The target is an ArsR family transcriptional regulator from Campylobacteraceae, possibly a single domain of it: MVLNLTNSLQIYKKLLGEKKVEIIEFLATSPDKYGFINLTIDEICKATNSSKPTVIDTLALLRKKGVMKRIKNGVYKLTL

The starting nanobody, numbered sequentially along its chain: QVQLQESGGGLVQAGGSLRLSCKASGIDIDEYKMTWYRQAPGKERELVALILNNGHSKTVDSVKGRFTISRDNVQNTVYLEMNNLKPEDTAVYYCNARNPFYEESYWGQGTQVTVSS

Backbone model:
């Protein structure tokens, strides 16, 4: 089955809010060639024009759901 | 010894263009996240653009559509192409390199960009 990515994105935006979806999309394209997301919270805030609480909440959600882990401050890895 | 050297700054009229360069030695930039920051007088240093070692890049909203970050791994150089410059873009521009396994990041000494109205 091929999903309609446009409809799925709209559904995610309604469920999570547009800003959290934007943050998640940015993080999803951020892994380097070794699989690490090398971004501080401040860099994520600035790159997505997002508040610090929103970024922290989004990172916490992803970690709680087991789809991302924090390696150290400013370094994350997707665990999909 | 790691060194980042910014160049290409100068005085330009509003609406003009500049291309900044950050040449690296002592590191291989294809192992690094490369970032441009700027600092205007009396303000904190702020992110302008970043380019990841996977080739993806991002600019902040205030410069979106006007600035483009790029890298040339062969020349070991990162660029910031700045178009449609505005007086509020006046700042010292800094290049930064960060690898997730290093304890410190590397900074250049900066290049001045001045945009006259």
């Amino acid at each position: 089955m091929v999903l309609n990515l446009t409809n799925s994105l709209q559904i995610y935006k309604k469920l999570l809010g547009e800003k959290k979806v934007e943050i998640i999309e940015f993080l999803a394209t951020s892994p380097d060639k070794y699989g690490f997301i090398n971004l501080t919270i401040d860099e994520i805030c600035k790159a997505t024009n997002s508040s610090k609480p929103t970024v922290i909440d989004t990172l916490a959600l992803l970690r709680k759901k087991g789809v991302m882990k924090r390696i150290k401050n400013g370094v994350y890895k997707l665990t999909l | 010894q790691v060194q980042l050297q910014e160049s290409g700054g100068g005085l330009v009229q509003a609406g003009g263009s500049l291309r900044l360069s950050c040449k690296a030695s002592g590191i291989d930039i294809d192992e690094y996240k490369m970032t441009w920051y700027r600092q205007a007088p009396g303000k904190e240093r702020e992110l302008v653009a970043l380019i990841l070692n996977n080739g993806h890049s991002k600019t902040v909203d205030s410069v979106k559509g006007r600035f483009t970050i790029s890298r040339d791994n062969v020349q070991n150089t990162v660029y910031l192409e700045m178009n449609n410059l505005k007086p509020e873009d006046t700042a010292v521009y800094y290049c930064n390199a960060r690898n997730p396994f290093y304890e410190e990041s590397y900074w250049g000494q900066g290049t001045q960009v001045t945009v006259s109205s």

All structures and outcomes here are computational predictions, not laboratory measurements.

Is Pro100Ala, in the binder's CDR3, likely to harm binding? No, it is likely neutral, so the starting design remains the reference, the best design so far. Proline rests against target Asn38 and Val75, and its backbone hydrogen-bonds to target Lys72. The alanine variant cannot be placed reliably, which leaves the result unexplained.

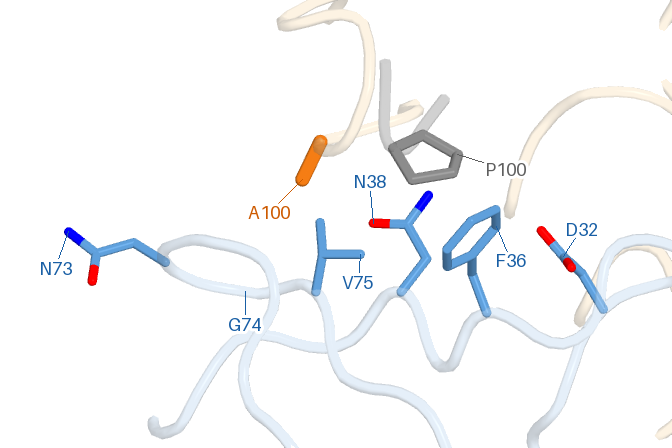
Pro100Ala near target Asn38 and Val75, with the old side chain gray, the new one orange and target residues blue. In every panel, a dashed line is a polar contact in that particular model; the text goes by what most predictions agree on, which may be fewer bonds.

In what direction, if any, would His56Val in CDR2 move binding? Upward, by prediction, and this variant becomes the reference. Both residues lean on target Thr29, whose methyl group may suit a compact, nonpolar neighbor. Binder Leu52 also gains contact with target Leu39, although contacts with target Tyr34 and Asp32 disappear.

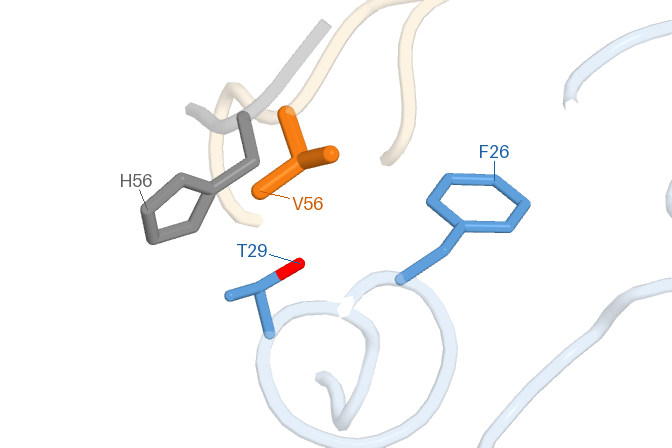
His56Val beside target Phe26 and Thr29.

What does Lys58Val in CDR2 do to affinity? It leaves predicted affinity about unchanged and is not kept. Valine meets the same target helix residues as lysine, Phe26 and Ala47, suggesting that this contact relies on hydrocarbon more than charge.

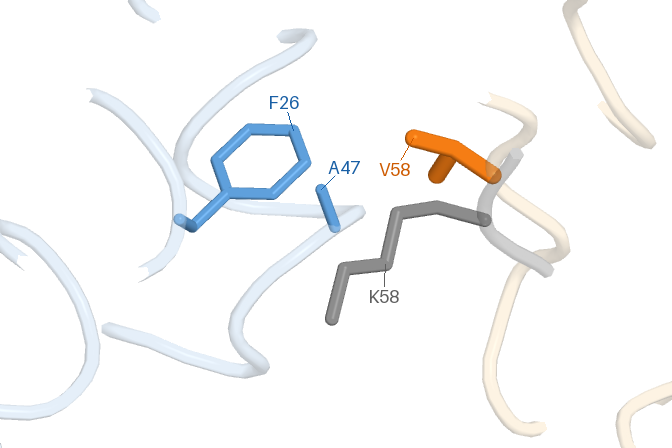
Lys58Val beside target Phe26 and Ala47.

Is Phe101Leu in CDR3 likely to be harmful? No, it is likely neutral, and the reference stands. Leucine takes over the packing against target Phe36, so an aromatic ring seems unnecessary. Contacts with target Tyr34 and Asp32 return without a clear benefit.

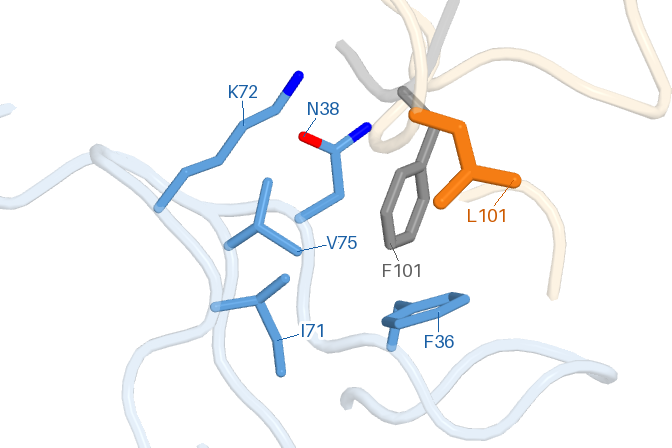
Phe101Leu near target Phe36 and Val75.

Which way, if any, would Arg98Leu in CDR3 shift binding? Sharply downward in the prediction, so it is discarded. Arginine only grazes target Thr40 in the reference, and the leucine variant has no dependable modelled arrangement. That slight contact cannot explain the drop, though arginine's hydrogen bonds to target Asn38, Asn73 and Gly74 in the starting design suggest a polar role.

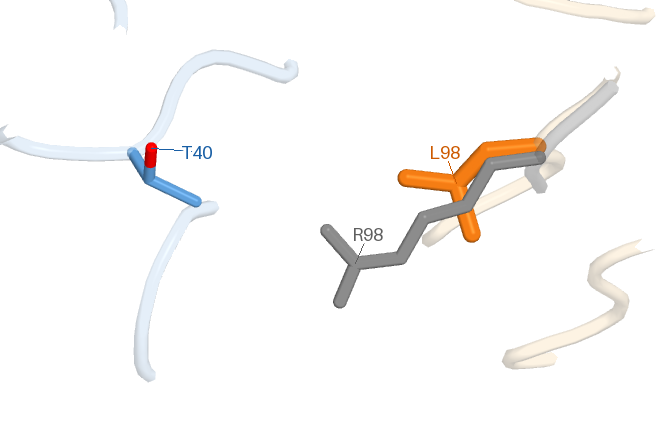
Arg98Leu near target Thr40.

How does Pro100His affect affinity? It raises predicted affinity and gives a new reference. Proline's contacts with target Asn38, Val75 and Lys72 give way to packing on Asn38, Thr40 and Gly74 and a backbone hydrogen bond to Asn38. Binder Phe101 now supplies the backbone bond to target Lys72. Histidine's larger, polar ring may fit this patch better, as merely removing proline with alanine brings no gain.

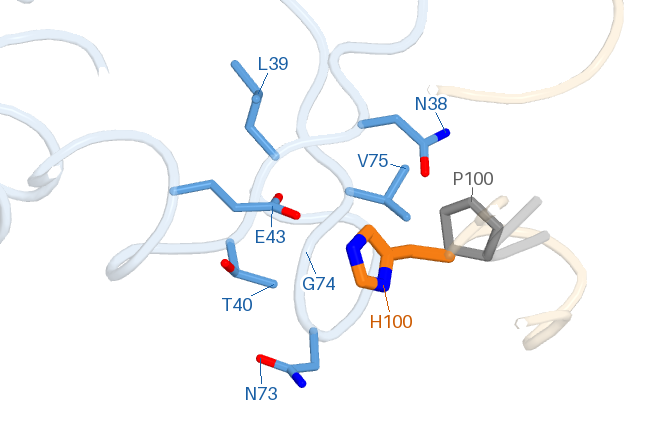
Pro100His among target Asn38, Thr40 and Gly74.

Are Phe101Leu and Glu103Asp, together in CDR3, likely to hurt binding? No, they are likely beneficial, and both enter the reference. Leucine preserves the contacts with target Phe36, Val75 and Lys72. Aspartate keeps the salt bridge to Lys72 but gives up glutamate's packing against it. Phe101Leu was neutral in an earlier background, but Glu103Asp is never tried alone, so the credit stays with the pair.

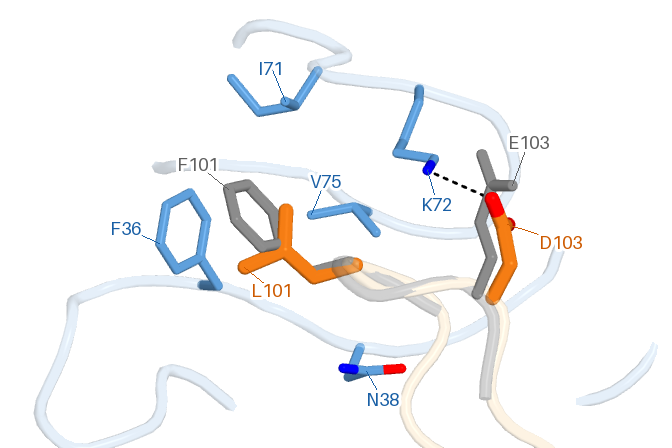
Phe101Leu and Glu103Asp near target Phe36, Lys72 and Val75.

In what direction, if any, would Asn99Asp in CDR3 move binding? Downward, as computed, so asparagine stays. Both side chains hydrogen-bond to target Asn38, but the variant loses the reference's salt bridge from binder Arg98 to target Glu43, along with binder His100's contact with target Gly74. The added negative charge may unsettle its neighbors.

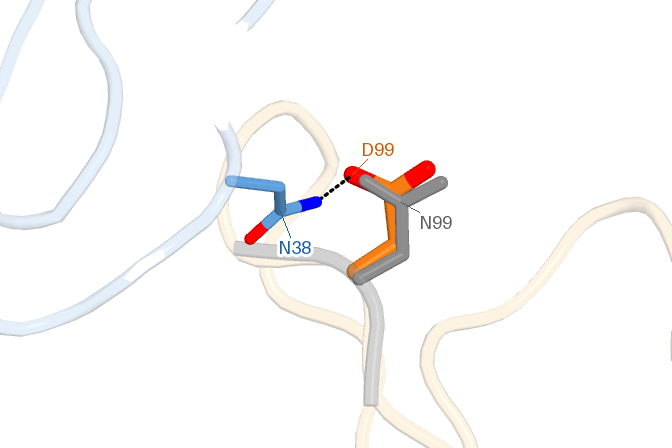
Asn99Asp beside target Asn38.

What does Asn54Asp in CDR2 do to affinity? It greatly lowers predicted affinity and is dropped. Asparagine hydrogen-bonds to the backbone of target Thr29 and Pro31, whereas aspartate hardly reaches them. Aspartate cannot donate hydrogen bonds to backbone carbonyls, and nearby target Asp32 may repel it.

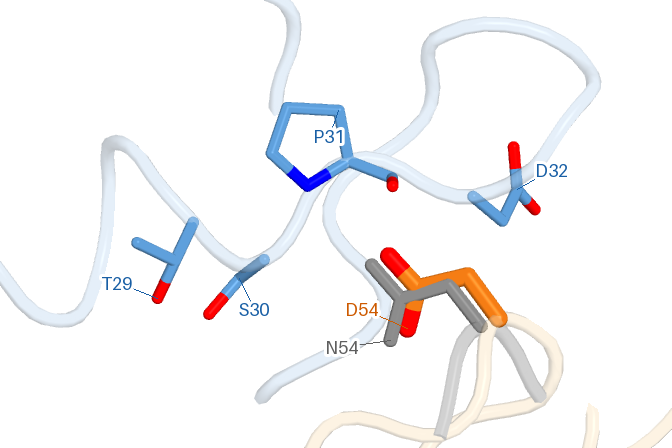
Asn54Asp near target Thr29, Pro31 and Asp32.

Is combining Asn99Leu with Asp103Asn likely to be harmful? Yes, it is likely very harmful, and neither mutation is kept. Leucine loses the hydrogen bond to target Asn38, while asparagine reduces the salt bridge with target Lys72 to a hydrogen bond. Neighboring contacts with target Glu43, Thr40 and Lys72 also vanish. Either mutation, or both, could be responsible.

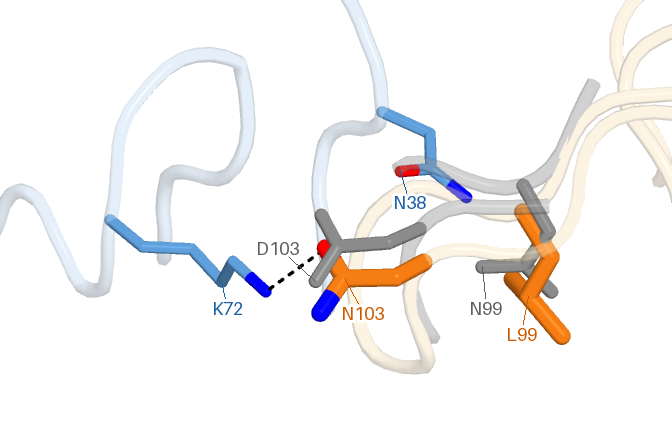
Asn99Leu and Asp103Asn near target Asn38 and Lys72.

Which way, if any, would Val56Gly shift binding? Downward in the prediction, so valine remains. With no side chain, glycine cannot maintain valine's contact with target Thr29, and it may loosen CDR2. Taken with the histidine result, this suggests that a modest nonpolar side chain fits best.

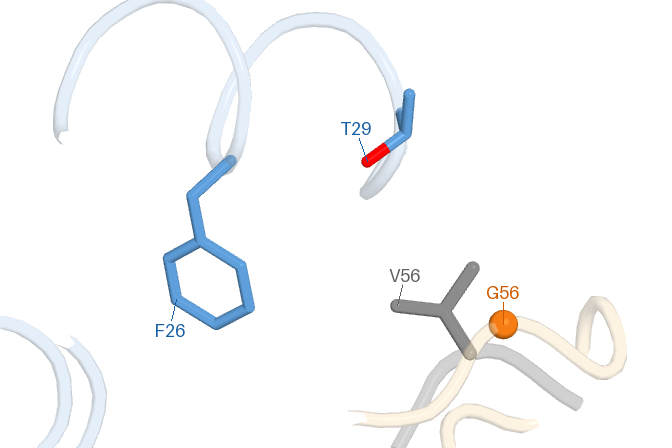
Val56Gly near target Phe26 and Thr29.

How does Glu31Lys in CDR1 affect affinity? Predicted affinity barely changes, and the mutation is not adopted. Glutamate forms a salt bridge with target Lys33, while lysine finds no lasting partner. The bridge appears dispensable, perhaps because a flexible lysine can turn toward water.

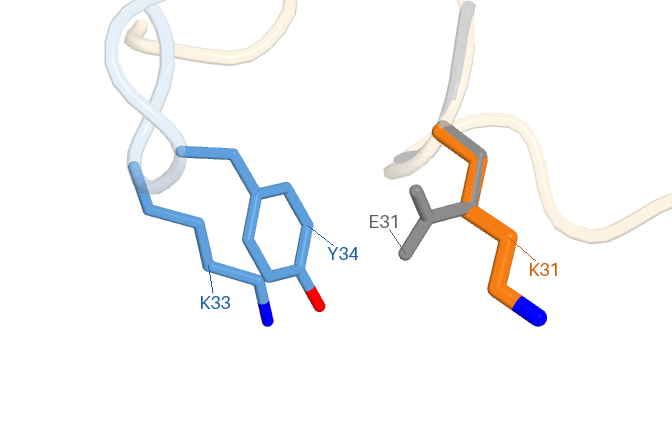
Glu31Lys near target Lys33 and Tyr34.

Is Asn53Ser in CDR2 likely to harm binding? No, it is likely beneficial, and this variant becomes the reference. Both residues merely brush target Asp32. Elsewhere, binder Glu31 and Leu50 gain packing on target Tyr34 and Glu43 respectively, while binder Val60 loses target Lys46 and binder Arg98 loses its salt bridge. These exchanges offer no clear explanation.

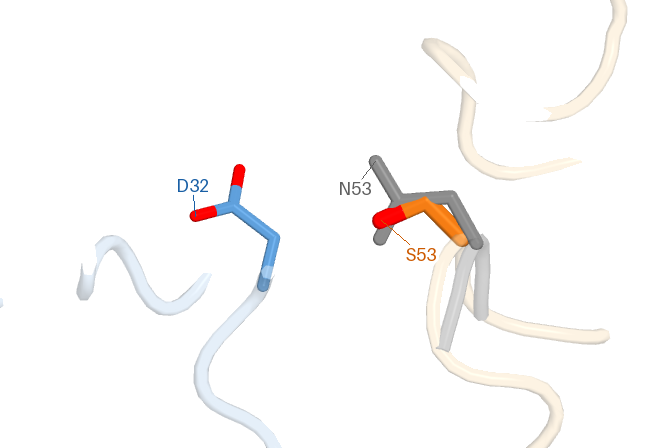
Asn53Ser beside target Asp32.

In what direction, if any, would Lys58Arg with His100Gln move binding? Upward, by prediction, and both are carried forward. Arginine lies against target Phe26 and Ala47 as lysine did. Glutamine keeps histidine's backbone bonds to target Asn38 and Lys72 and its packing on Asn38, but trades packing on Thr40 and Gly74 for a hydrogen bond to the Gly74 backbone. Binder Arg98 regains its salt bridge. The new bonds may help, though the two mutations' effects cannot be separated.

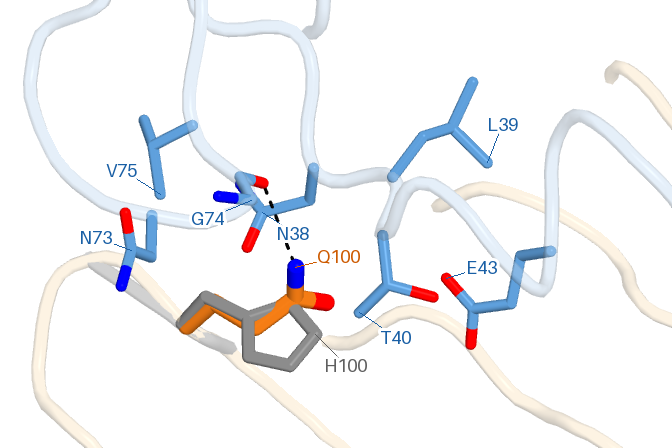
His100Gln among target Asn38, Thr40 and Gly74.

What do Arg58Lys and Gln100Pro together do to affinity? They lower predicted affinity substantially and are set aside. Position 58 still meets target Phe26 and Ala47. Proline packs against target Asn38 and Val75 but makes none of glutamine's hydrogen bonds, and it has no backbone NH to donate. Given the earlier gain from Pro100His, proline is the likelier cause, though it is not isolated here.

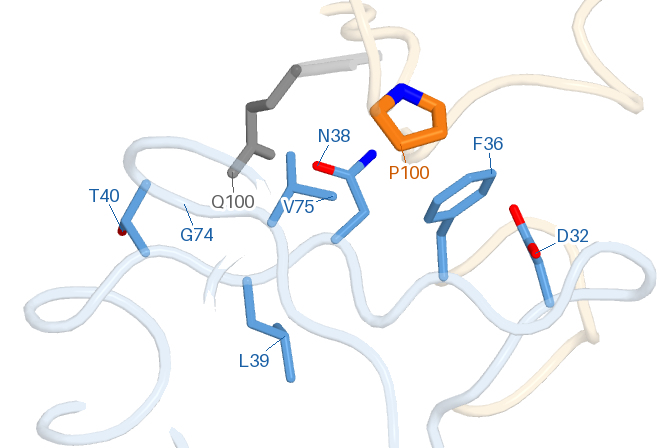
Gln100Pro near target Asn38, Gly74 and Val75.

Is Lys33Asp in the binder's CDR1 likely to be harmful? Yes, it is likely very harmful, and the reference stands. Lysine hydrogen-bonds to the backbone of target Asn38 and forms a salt bridge with target Glu43. Aspartate scarcely contacts Asn38, and binder Gln100 loses its bonds to target Asn38 and Gly74. A short, acidic side chain probably lacks the reach and is repelled by Glu43.

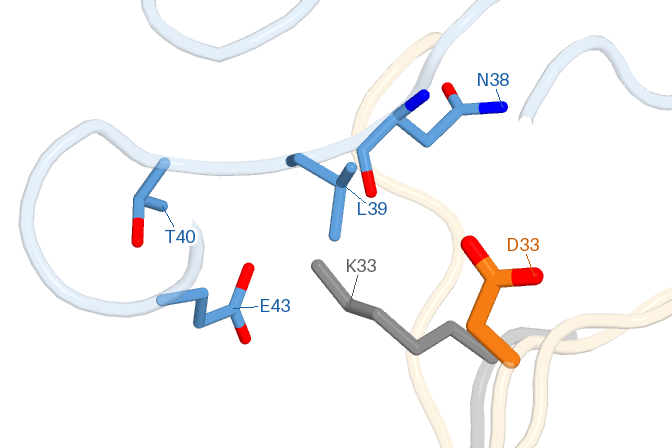
Lys33Asp near target Asn38 and Glu43.

The best design overall carries Asn53Ser, His56Val, Lys58Arg, Pro100Gln, Phe101Leu and Glu103Asp. Its interface is modelled with confidence, and it is predicted to bind far better than the starting nanobody.

Its sequence is: QVQLQESGGGLVQAGGSLRLSCKASGIDIDEYKMTWYRQAPGKERELVALILSNGVSRTVDSVKGRFTISRDNVQNTVYLEMNNLKPEDTAVYYCNARNQLYDESYWGQGTQVTVSS

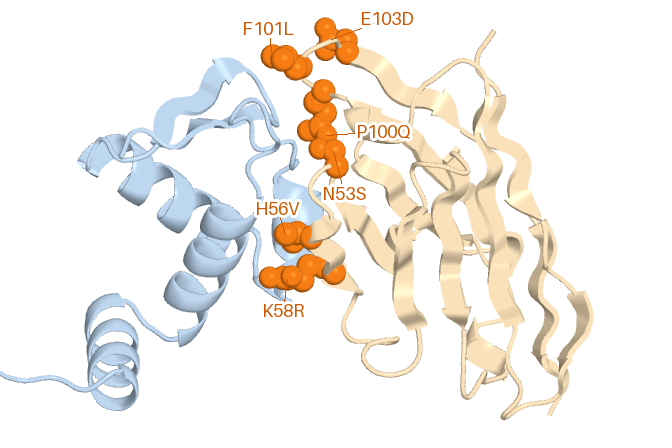
The final complex, with the target pale blue, the binder pale orange and side chains that differ from the start as orange spheres.

For this target, the predictions favor a polar network around its Asn38, Glu43, Lys72 and Gly74. The binder supplies this through positively charged Lys33 and Arg98, neutral Asn99 and a hydrogen-bonding residue at 100, glutamine or histidine. An acid at binder position 103 also appears useful opposite target Lys72, although that evidence comes from paired mutations.

In CDR2, the predictions favor Asn54 as a donor to the target backbone, a small serine at 53 and a compact valine at 56 against target Thr29. Binder positions 58 and 101 accept more than one side chain that can pack against target Phe26 and Phe36 respectively, and position 31 tolerates charge reversal. The choices to avoid are aspartate at binder positions 33, 54 or 99, leucine at 98, glycine at 56, the Asn99Leu and Asp103Asn combination, and probably a return to proline at 100.